The target was a lipocalin-like domain-containing protein from Riemerella anatipestifer: MKKALLFFALSLATLGTFTSCSRDDDSTTVASNRYNVTGNWSFSEYKSDGVWKSMSILKYYINLNADGTYTTNYLGVKDSGTYTYDGKDLVVTKSNAYDPTHIRIISMEGNSAQVELFDPKNPSDKIEFKLVK

The starting binder was a nanobody: QVQLQESGGGLVQAGDSLRLSCAASGRLAFWMVMGWFRQAPGKEREFVAASGGENEYADSVKGRFTISRNNAKNTVYLQMNSLKPEDTAVYYCVARFPGVILGEGDPSNNAYWGQGTQVTVSS

Computed backbone of the complex, before any changes:
């Protein structure tokens, strides 16, 4: 059974609303919608068994600096590394690790974002978060 | 896809120690909470320990078992001291999405399981 397709259908409710527009056709609209990804993001919610649950009491963060570096305390472990952002995905690399993490920004409104951490070779393997800055 | 491989199980006597290891592979493994569950014959799976922001332990193993994690190797260890016959079980490594209470509930969804390693403690 092909299971990966169901995950994308569930993410459509988030709507990245901004561009609408605009303009031309669907194949090019995403390129004009670069999010402002920098800042000190708090992990507010995670998705488990189809349901969003709060995690804000854990006080986990990821701080994305404008120079392409990041810091984090995720799982209580302070760590750092580099990231790139191509207007759609962040690619996060822990201190020269060989296995970078891909983060898809599903939507961003103001200081809130919904993201998916995923493996590009197997997109059904993903972790879904809501972040606030 | 996250894959988990346990090792270190075996047959020991009461009072002995064992150290279990679980190596995780896959790109997302670095972002998941890792821990241990166990299942004794005829019983339901039960939580043993989890490594996260703070480590968590089942009451029955507190003070005897210690969980640790090597983030560079993405490997979690369970040091089991002062083993008792009641610790006899299949021990499963689990990688799960982060949550407020790391050992609460059945993680069957949004979790990856190893195949298990047998620990047998003779009296």
């Amino acid at each position: 059974m092909k299971k990966a397709l169901l995950f994308f259908a569930l993410s459509l409710a988030t709507l990245g609303t901004f561009t609408s527009c605009s303009r031309d056709d669907d194949s090019t609209t995403v390129a004009s919608n670069r999010y402002n990804v920098t800042g000190n993001w708090s992990f507010s919610e995670y998705k488990s068994d189809g349901v969003w649950k709060s995690m804000s009491i854990l006080k986990y963060y990821i701080n994305l600096n404008a120079d392409g570096t990041y810091t984090t305390n995720y799982l209580g472990v302070k760590d750092s590394g580099t990231y790139t952002y191509d207007g759609k995905d962040l690619v996060v690399t822990k201190s020269n690790a060989y296995d970078p993490t891909h983060i898809r920004i599903i939507s961003m409104e103001g200081n809130s974002a919904q993201v998916e951490l995923f493996d590009p070779k197997n997109p059904s393997d993903k972790i879904e978060f809501k972040l606030v800055k | 896809q996250v894959q988990l491989q346990e090792s270190g199980g075996g047959l020991v006597q009461a009072g002995d120690s064992l150290r279990l290891s679980c190596a995780a592979s896959g790109r997302l493994a670095f972002w998941m909470v890792m821990g241990w569950f166990r299942q004794a014959p005829g019983k339901e799976r039960e939580f043993v320990a989890a490594s996260g922001g703070e480590n968590e332990y089942a009451d029955s193993v507190k003070g005897r078992f210690t969980i640790s994690r090597n983030n560079a190797k993405n490997t979690v260890y369970l040091q089991m001291n002062s083993l008792k016959p009641e610790d006899t079980a299949v021990y499963y490594c689990v990688a799960r999405f982060p949550g407020v209470i790391l050992g609460e509930g059945d993680p069957s969804n949004n979790a990856y399981w190893g195949q298990g390693t047998q620990v047998t403690v003779s009296s």

The site spanned target strand residues Leu117, Ile127 and Phe129 and neighboring loops. From the binder's CDR1, Leu28 and Trp31 lay against this largely hydrophobic surface, while Arg27 paired with target Asp119. CDR2 supplied a backbone hydrogen bond through Gly53, and CDR3 contributed Phe97, Pro98, Val100 and Tyr112. Numbering is sequential along each chain and follows no antibody scheme. All structures and binding effects here were computed, not measured.

Modeling suggested that, upon p.Leu28Arg + p.Phe97Leu, the binder lost much of its affinity. Binder Leu28 had rested against target Leu117, Phe118 and Asp125 through Ile127, and binder Phe97 against Ile127. No reliable pose remained. A charge probably suited that greasy patch poorly, though neither edit was tested alone.

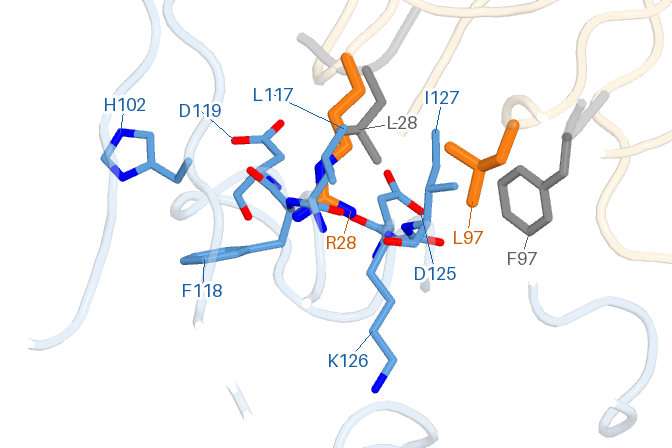
The p.Leu28Arg + p.Phe97Leu edits near target Leu117 and Ile127, with old side chains gray, new ones orange and target residues blue. Dashes in these pictures mark polar contacts in a single prediction; the text goes by what most predictions agree on, which may be fewer bonds.

Computed against the parent sequence, p.Met32Val + p.Tyr112Phe was strongly negative for binding. Met32 in CDR1 had only grazed target Leu75 and Ile127, whereas binder Tyr112 had hydrogen-bonded to target Asp125. Phenylalanine lacks the necessary hydroxyl, a possible cost, but the mutant could not be placed with confidence.

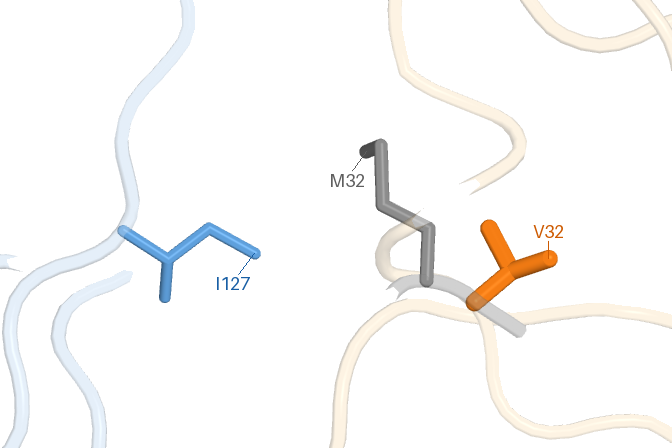
The p.Met32Val edit beside target Ile127.

The predicted interaction between the target and the p.Leu28Tyr + p.Tyr112Ala mutant suffered badly. Alanine could not keep the bond to target Asp125, and tyrosine may have been too bulky for leucine's place against target Leu117 and Phe118. There was no trustworthy complex in which to check this.

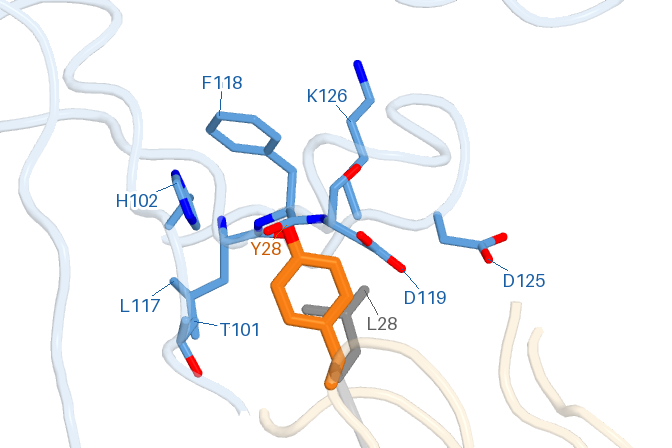
The p.Leu28Tyr edit near target Leu117, Phe118 and Asp125.

With p.Leu28Trp + p.Asn110Leu, engagement was expected to be severely impaired. Asn110 in CDR3 had merely brushed target Ser48 and Asp49, so the well-packed binder Leu28 seemed the likelier loss. The pose was uncertain, but tryptophan, like arginine and tyrosine, would have needed more room there.

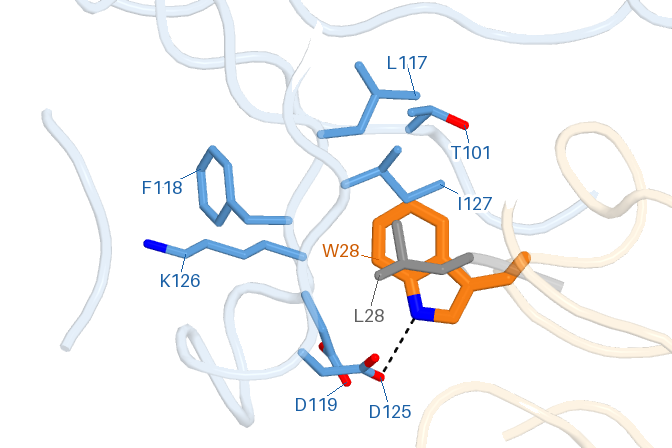
The p.Leu28Trp edit near target Leu117, Phe118 and Ile127.

Modeling indicated a large loss of affinity upon p.Trp31Leu + p.Glu56Asp. Binder Trp31 had lain against target Tyr74, Thr101 and Leu117, with a hydrogen bond to Thr101 and a backbone one to Tyr74. Glu56 in CDR2 had no stable partner. No convincing pose emerged, perhaps partly because leucine's side chain cannot hydrogen-bond.

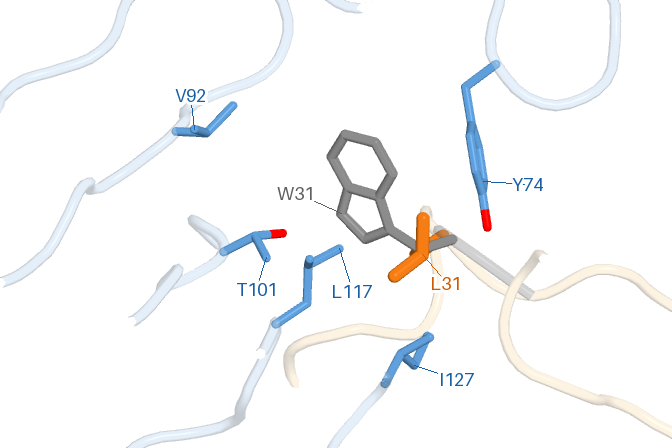
The p.Trp31Leu edit among target Tyr74, Thr101 and Leu117.

Set against the parent sequence, p.Trp31Gln + p.Phe97Ala was computed to be positive for binding. Binder Gln31 kept the backbone bond to target Tyr74 and the packing against Tyr74 and Leu117, though not the Thr101 contacts. Binder residue 97 traded target Ile127 for Tyr46, and the adjacent Pro98 picked up Ile127. Shedding aromatic bulk may have let the loops settle better. This mutant became the parent sequence.

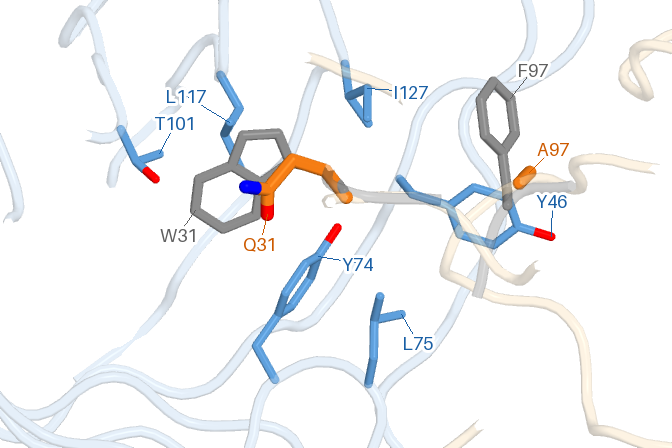
The p.Trp31Gln + p.Phe97Ala edits with target Tyr46, Tyr74, Leu117 and Ile127.

The modeled interaction of the p.Gly53Tyr + p.Ala111Asp mutant with the target suffered. Binder Tyr53 leaned on target Tyr60 and Gly76 but lost glycine's main-chain hydrogen bond to target Leu75. CDR3 residue 111 had no lasting contact in either form. Binder Ser108 and Asn109 gained hydrogen bonds at target Ser48 and Asp49, apparently too little to compensate.

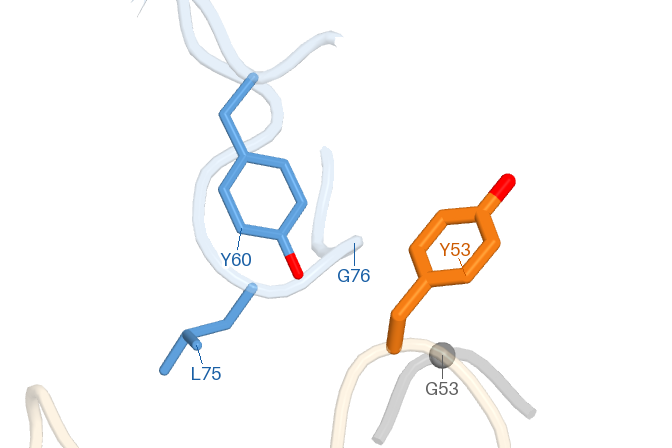
The p.Gly53Tyr edit beside target Tyr60, Leu75 and Gly76.

Once the binder took on p.Ala29Ser + p.Gly53Tyr, its predicted engagement was greatly impaired. Ala29 in CDR1 had made no persistent contact, and the mutant found no dependable pose. Disturbing the backbone bond from binder Gly53 to target Leu75 was again plausible, since glycine allows unusually close approaches.

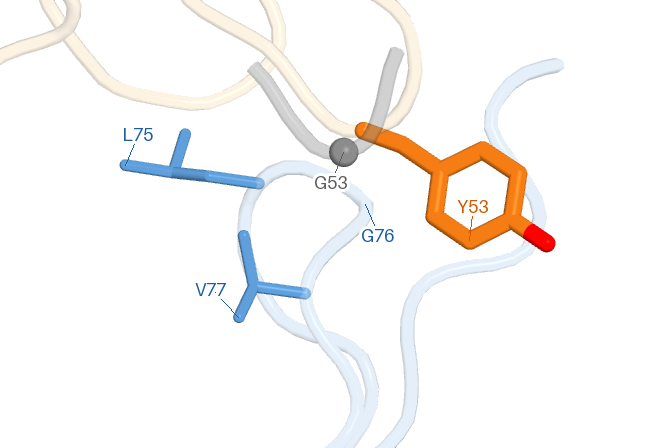
The p.Gly53Tyr edit near target Leu75, Gly76 and Val77.

Upon p.Phe30Ser + p.Gly53Tyr, modeled affinity fell sharply. CDR1 residue 30 skimmed target Leu75 before and after. Binder Tyr53 gained packing and a backbone hydrogen bond with target Tyr60, but again surrendered the Leu75 bond, which seemed hard to replace.

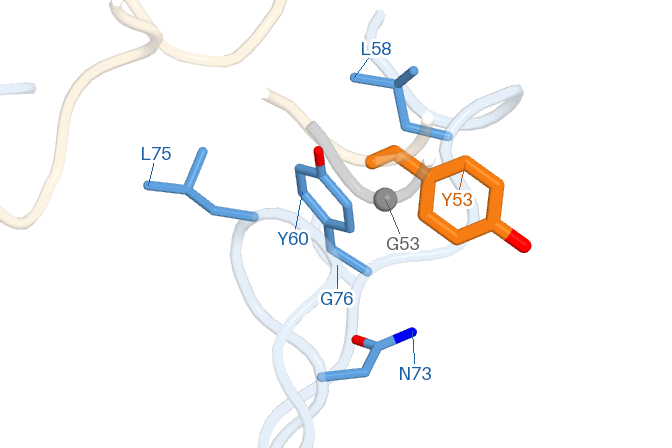
The p.Gly53Tyr edit with target Leu58, Tyr60 and Leu75.

The computed outcome of p.Ala29Ser + p.Ala111Asp, relative to the parent sequence, was strongly negative for binding. Neither binder alanine had touched the target consistently, and the mutant had no credible pose. The contacts did not explain this loss.

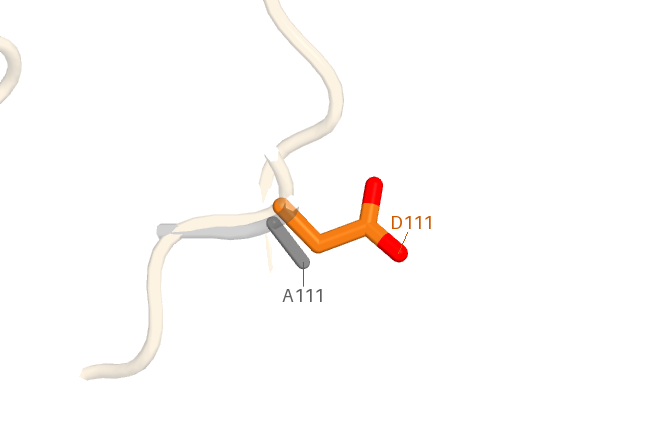
The p.Ala111Asp edit, with no target residue near enough to draw.

The predicted interaction between the target and the p.Gln31Tyr + p.Pro98Trp mutant deteriorated greatly. Binder Pro98 had nestled among target Tyr74, Ile127 and Phe129, and binder Gln31 against Tyr74 and Leu117. Two large rings may have crowded this area, or CDR3 may have missed proline's rigidity; the binding mode was unresolved.

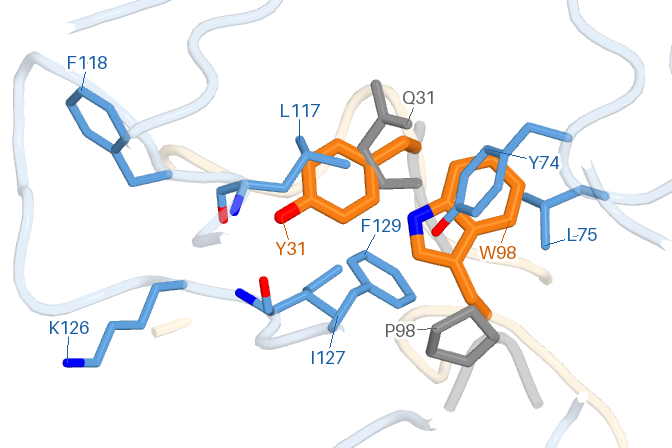
The p.Gln31Tyr + p.Pro98Trp edits near target Tyr74, Leu117, Ile127 and Phe129.

With p.Ala97Met + p.Val100Ile, engagement was expected to be enhanced. Binder residue 97 still lay against target Tyr46, and binder residue 100 still only grazed target Tyr46 and Leu58. Flexible methionine may have covered the aromatic ring better, although the unchanged contacts gave no clear explanation. Both edits entered the parent sequence.

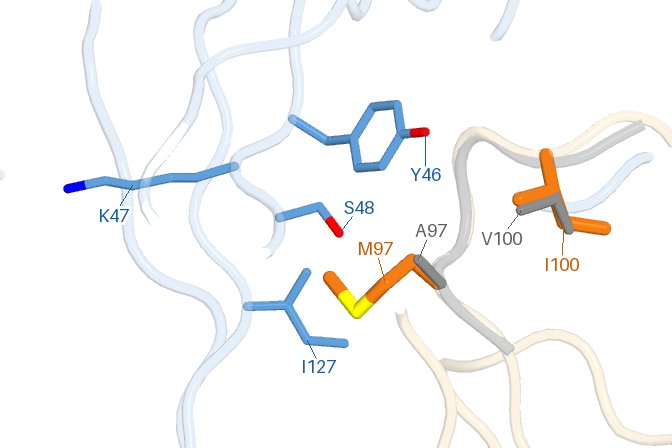
The p.Ala97Met + p.Val100Ile edits with target Tyr46, Ser48 and Ile127.

Modeling suggested that, upon p.Phe30Ser + p.Met97Ala, the binder lost affinity. Binder Ala97 scarcely reached target Tyr46, where methionine had packed, while binder residue 30 stayed marginal at target Leu75. Binder Arg27 lost a salt bridge it then had with target Asp99, and binder Pro98 left target Ile127. New contacts from binder Met32 to Ile127 and binder Asn109 to target Asp49 apparently fell short.

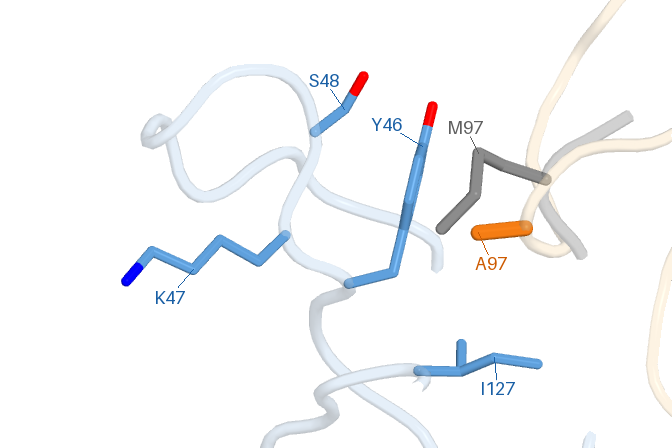
The p.Met97Ala edit beside target Tyr46 and Ile127.

Computed against the parent sequence, p.Gly53Tyr + p.Met97Leu was negative for binding. Binder Leu97 kept target Tyr46 and added Ser48, while binder Met32 and Ile101 gained packing with target Ile127 and Leu58, respectively. Binder Tyr53 met target Gly76 but forfeited the Leu75 bond, making it the likelier culprit.

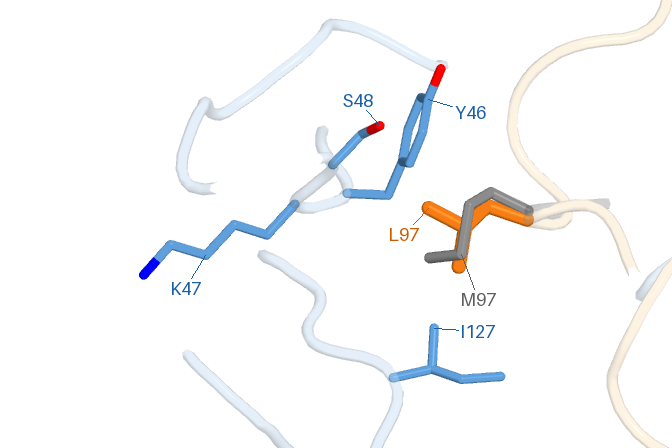
The p.Met97Leu edit beside target Tyr46 and Ser48.

The modeled interaction between the target and the p.Leu28Ile + p.Ile100Val mutant benefited. Binder Ile28 kept leucine's partners and reached target Ile127, which Leu28 no longer packed against in the parent sequence. Binder Val100 remained peripheral, brushing target Leu58. The same volume, differently branched, may have fitted better at position 28, though the edits were not separated. Both were carried forward.

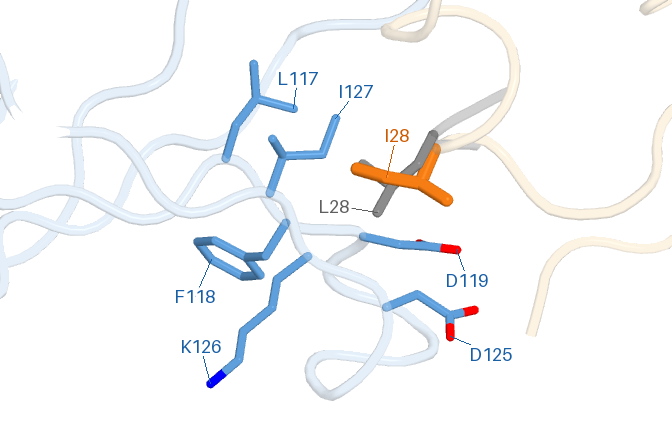
The p.Leu28Ile edit against target Leu117, Phe118 and Ile127.

When the binder took on p.Pro98Glu + p.Asn109Trp, engagement was predicted to be heavily impaired. Binder Asn109 had only a glancing contact with target Lys53, but binder Pro98 had sat among target Tyr74, Ile127 and Phe129. Burying a carboxylate there would probably be costly, and no reliable pose was found.

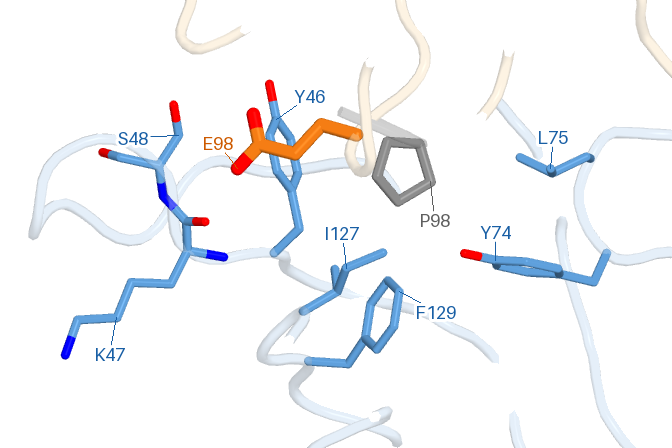
The p.Pro98Glu edit near target Tyr74, Ile127 and Phe129.

Modeling pointed to a steep loss of affinity upon p.Gly99Ala + p.Ile101Thr. In CDR3, Gly99 had lightly touched target Tyr46, Met55 and Leu58, and Ile101 had skimmed Leu58. These contacts faded, the binder shifted, and its Met97 replaced Pro98 against target Ile127. The original residues may have mattered mainly for loop shape.

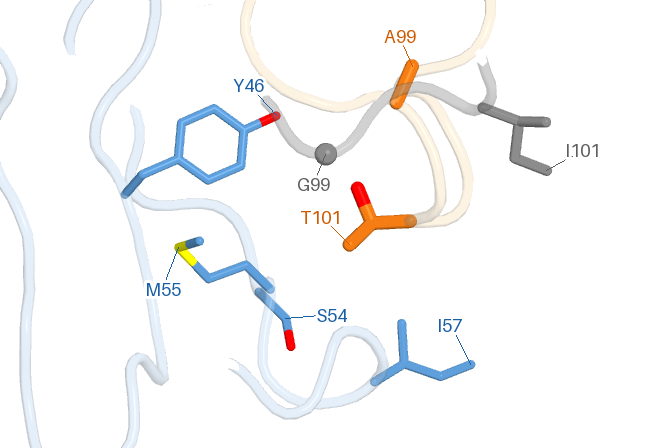
The p.Gly99Ala + p.Ile101Thr edits near target Tyr46, Met55 and Ile57.

Compared with the parent sequence, p.Ile28Leu + p.Asn110Ile was computed to be strongly negative for binding. Binder Asn110 had by then been packing against and hydrogen-bonding to target Ser48, a bond isoleucine's side chain cannot make. The reversion at binder position 28 may also have loosened contact with target Ile127. The pose was too uncertain to tell.

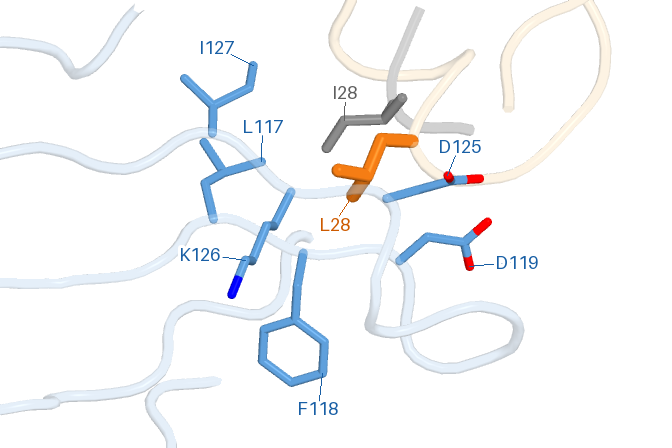
The p.Ile28Leu edit near target Leu117, Phe118 and Ile127.

The best design carried p.Leu28Ile + p.Trp31Gln + p.Phe97Met, had a confidently modeled interface and was predicted to bind far better than the start: QVQLQESGGGLVQAGDSLRLSCAASGRIAFQMVMGWFRQAPGKEREFVAASGGENEYADSVKGRFTISRNNAKNTVYLQMNSLKPEDTAVYYCVARMPGVILGEGDPSNNAYWGQGTQVTVSS

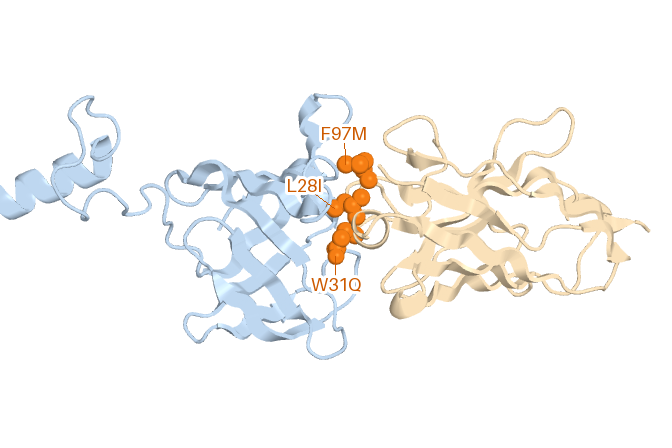
The final complex, with the target pale blue, the binder pale orange and side chains differing from the start as orange spheres.

Overall, the predictions favored moderately sized side chains at the center of the interface. In CDR1, that meant a branched aliphatic Ile28 against target Leu117, Phe118 and Ile127, and a polar Gln31, which in the final model hydrogen-bonded to target Thr101 and, through its backbone, Tyr74. In CDR3, they favored a flexible, hydrophobic Met97 on target Tyr46 and a compact Pro98 among target Tyr74, Ile127 and Phe129. Around this core, the favored design held hydrogen bonds from binder Gly53 to target Leu75, binder Asn110 to target Ser48, binder Arg27 to target Pro100 and binder Gln1 to target Asp125.

The predictions argued against charges or large rings at binder positions 28 and 98, tyrosine at 53, hydrophobic replacements at 110, and disturbing Gly99, Ile101 or Tyr112. Because every mutant carried two edits, each of these single-position preferences remained an inference.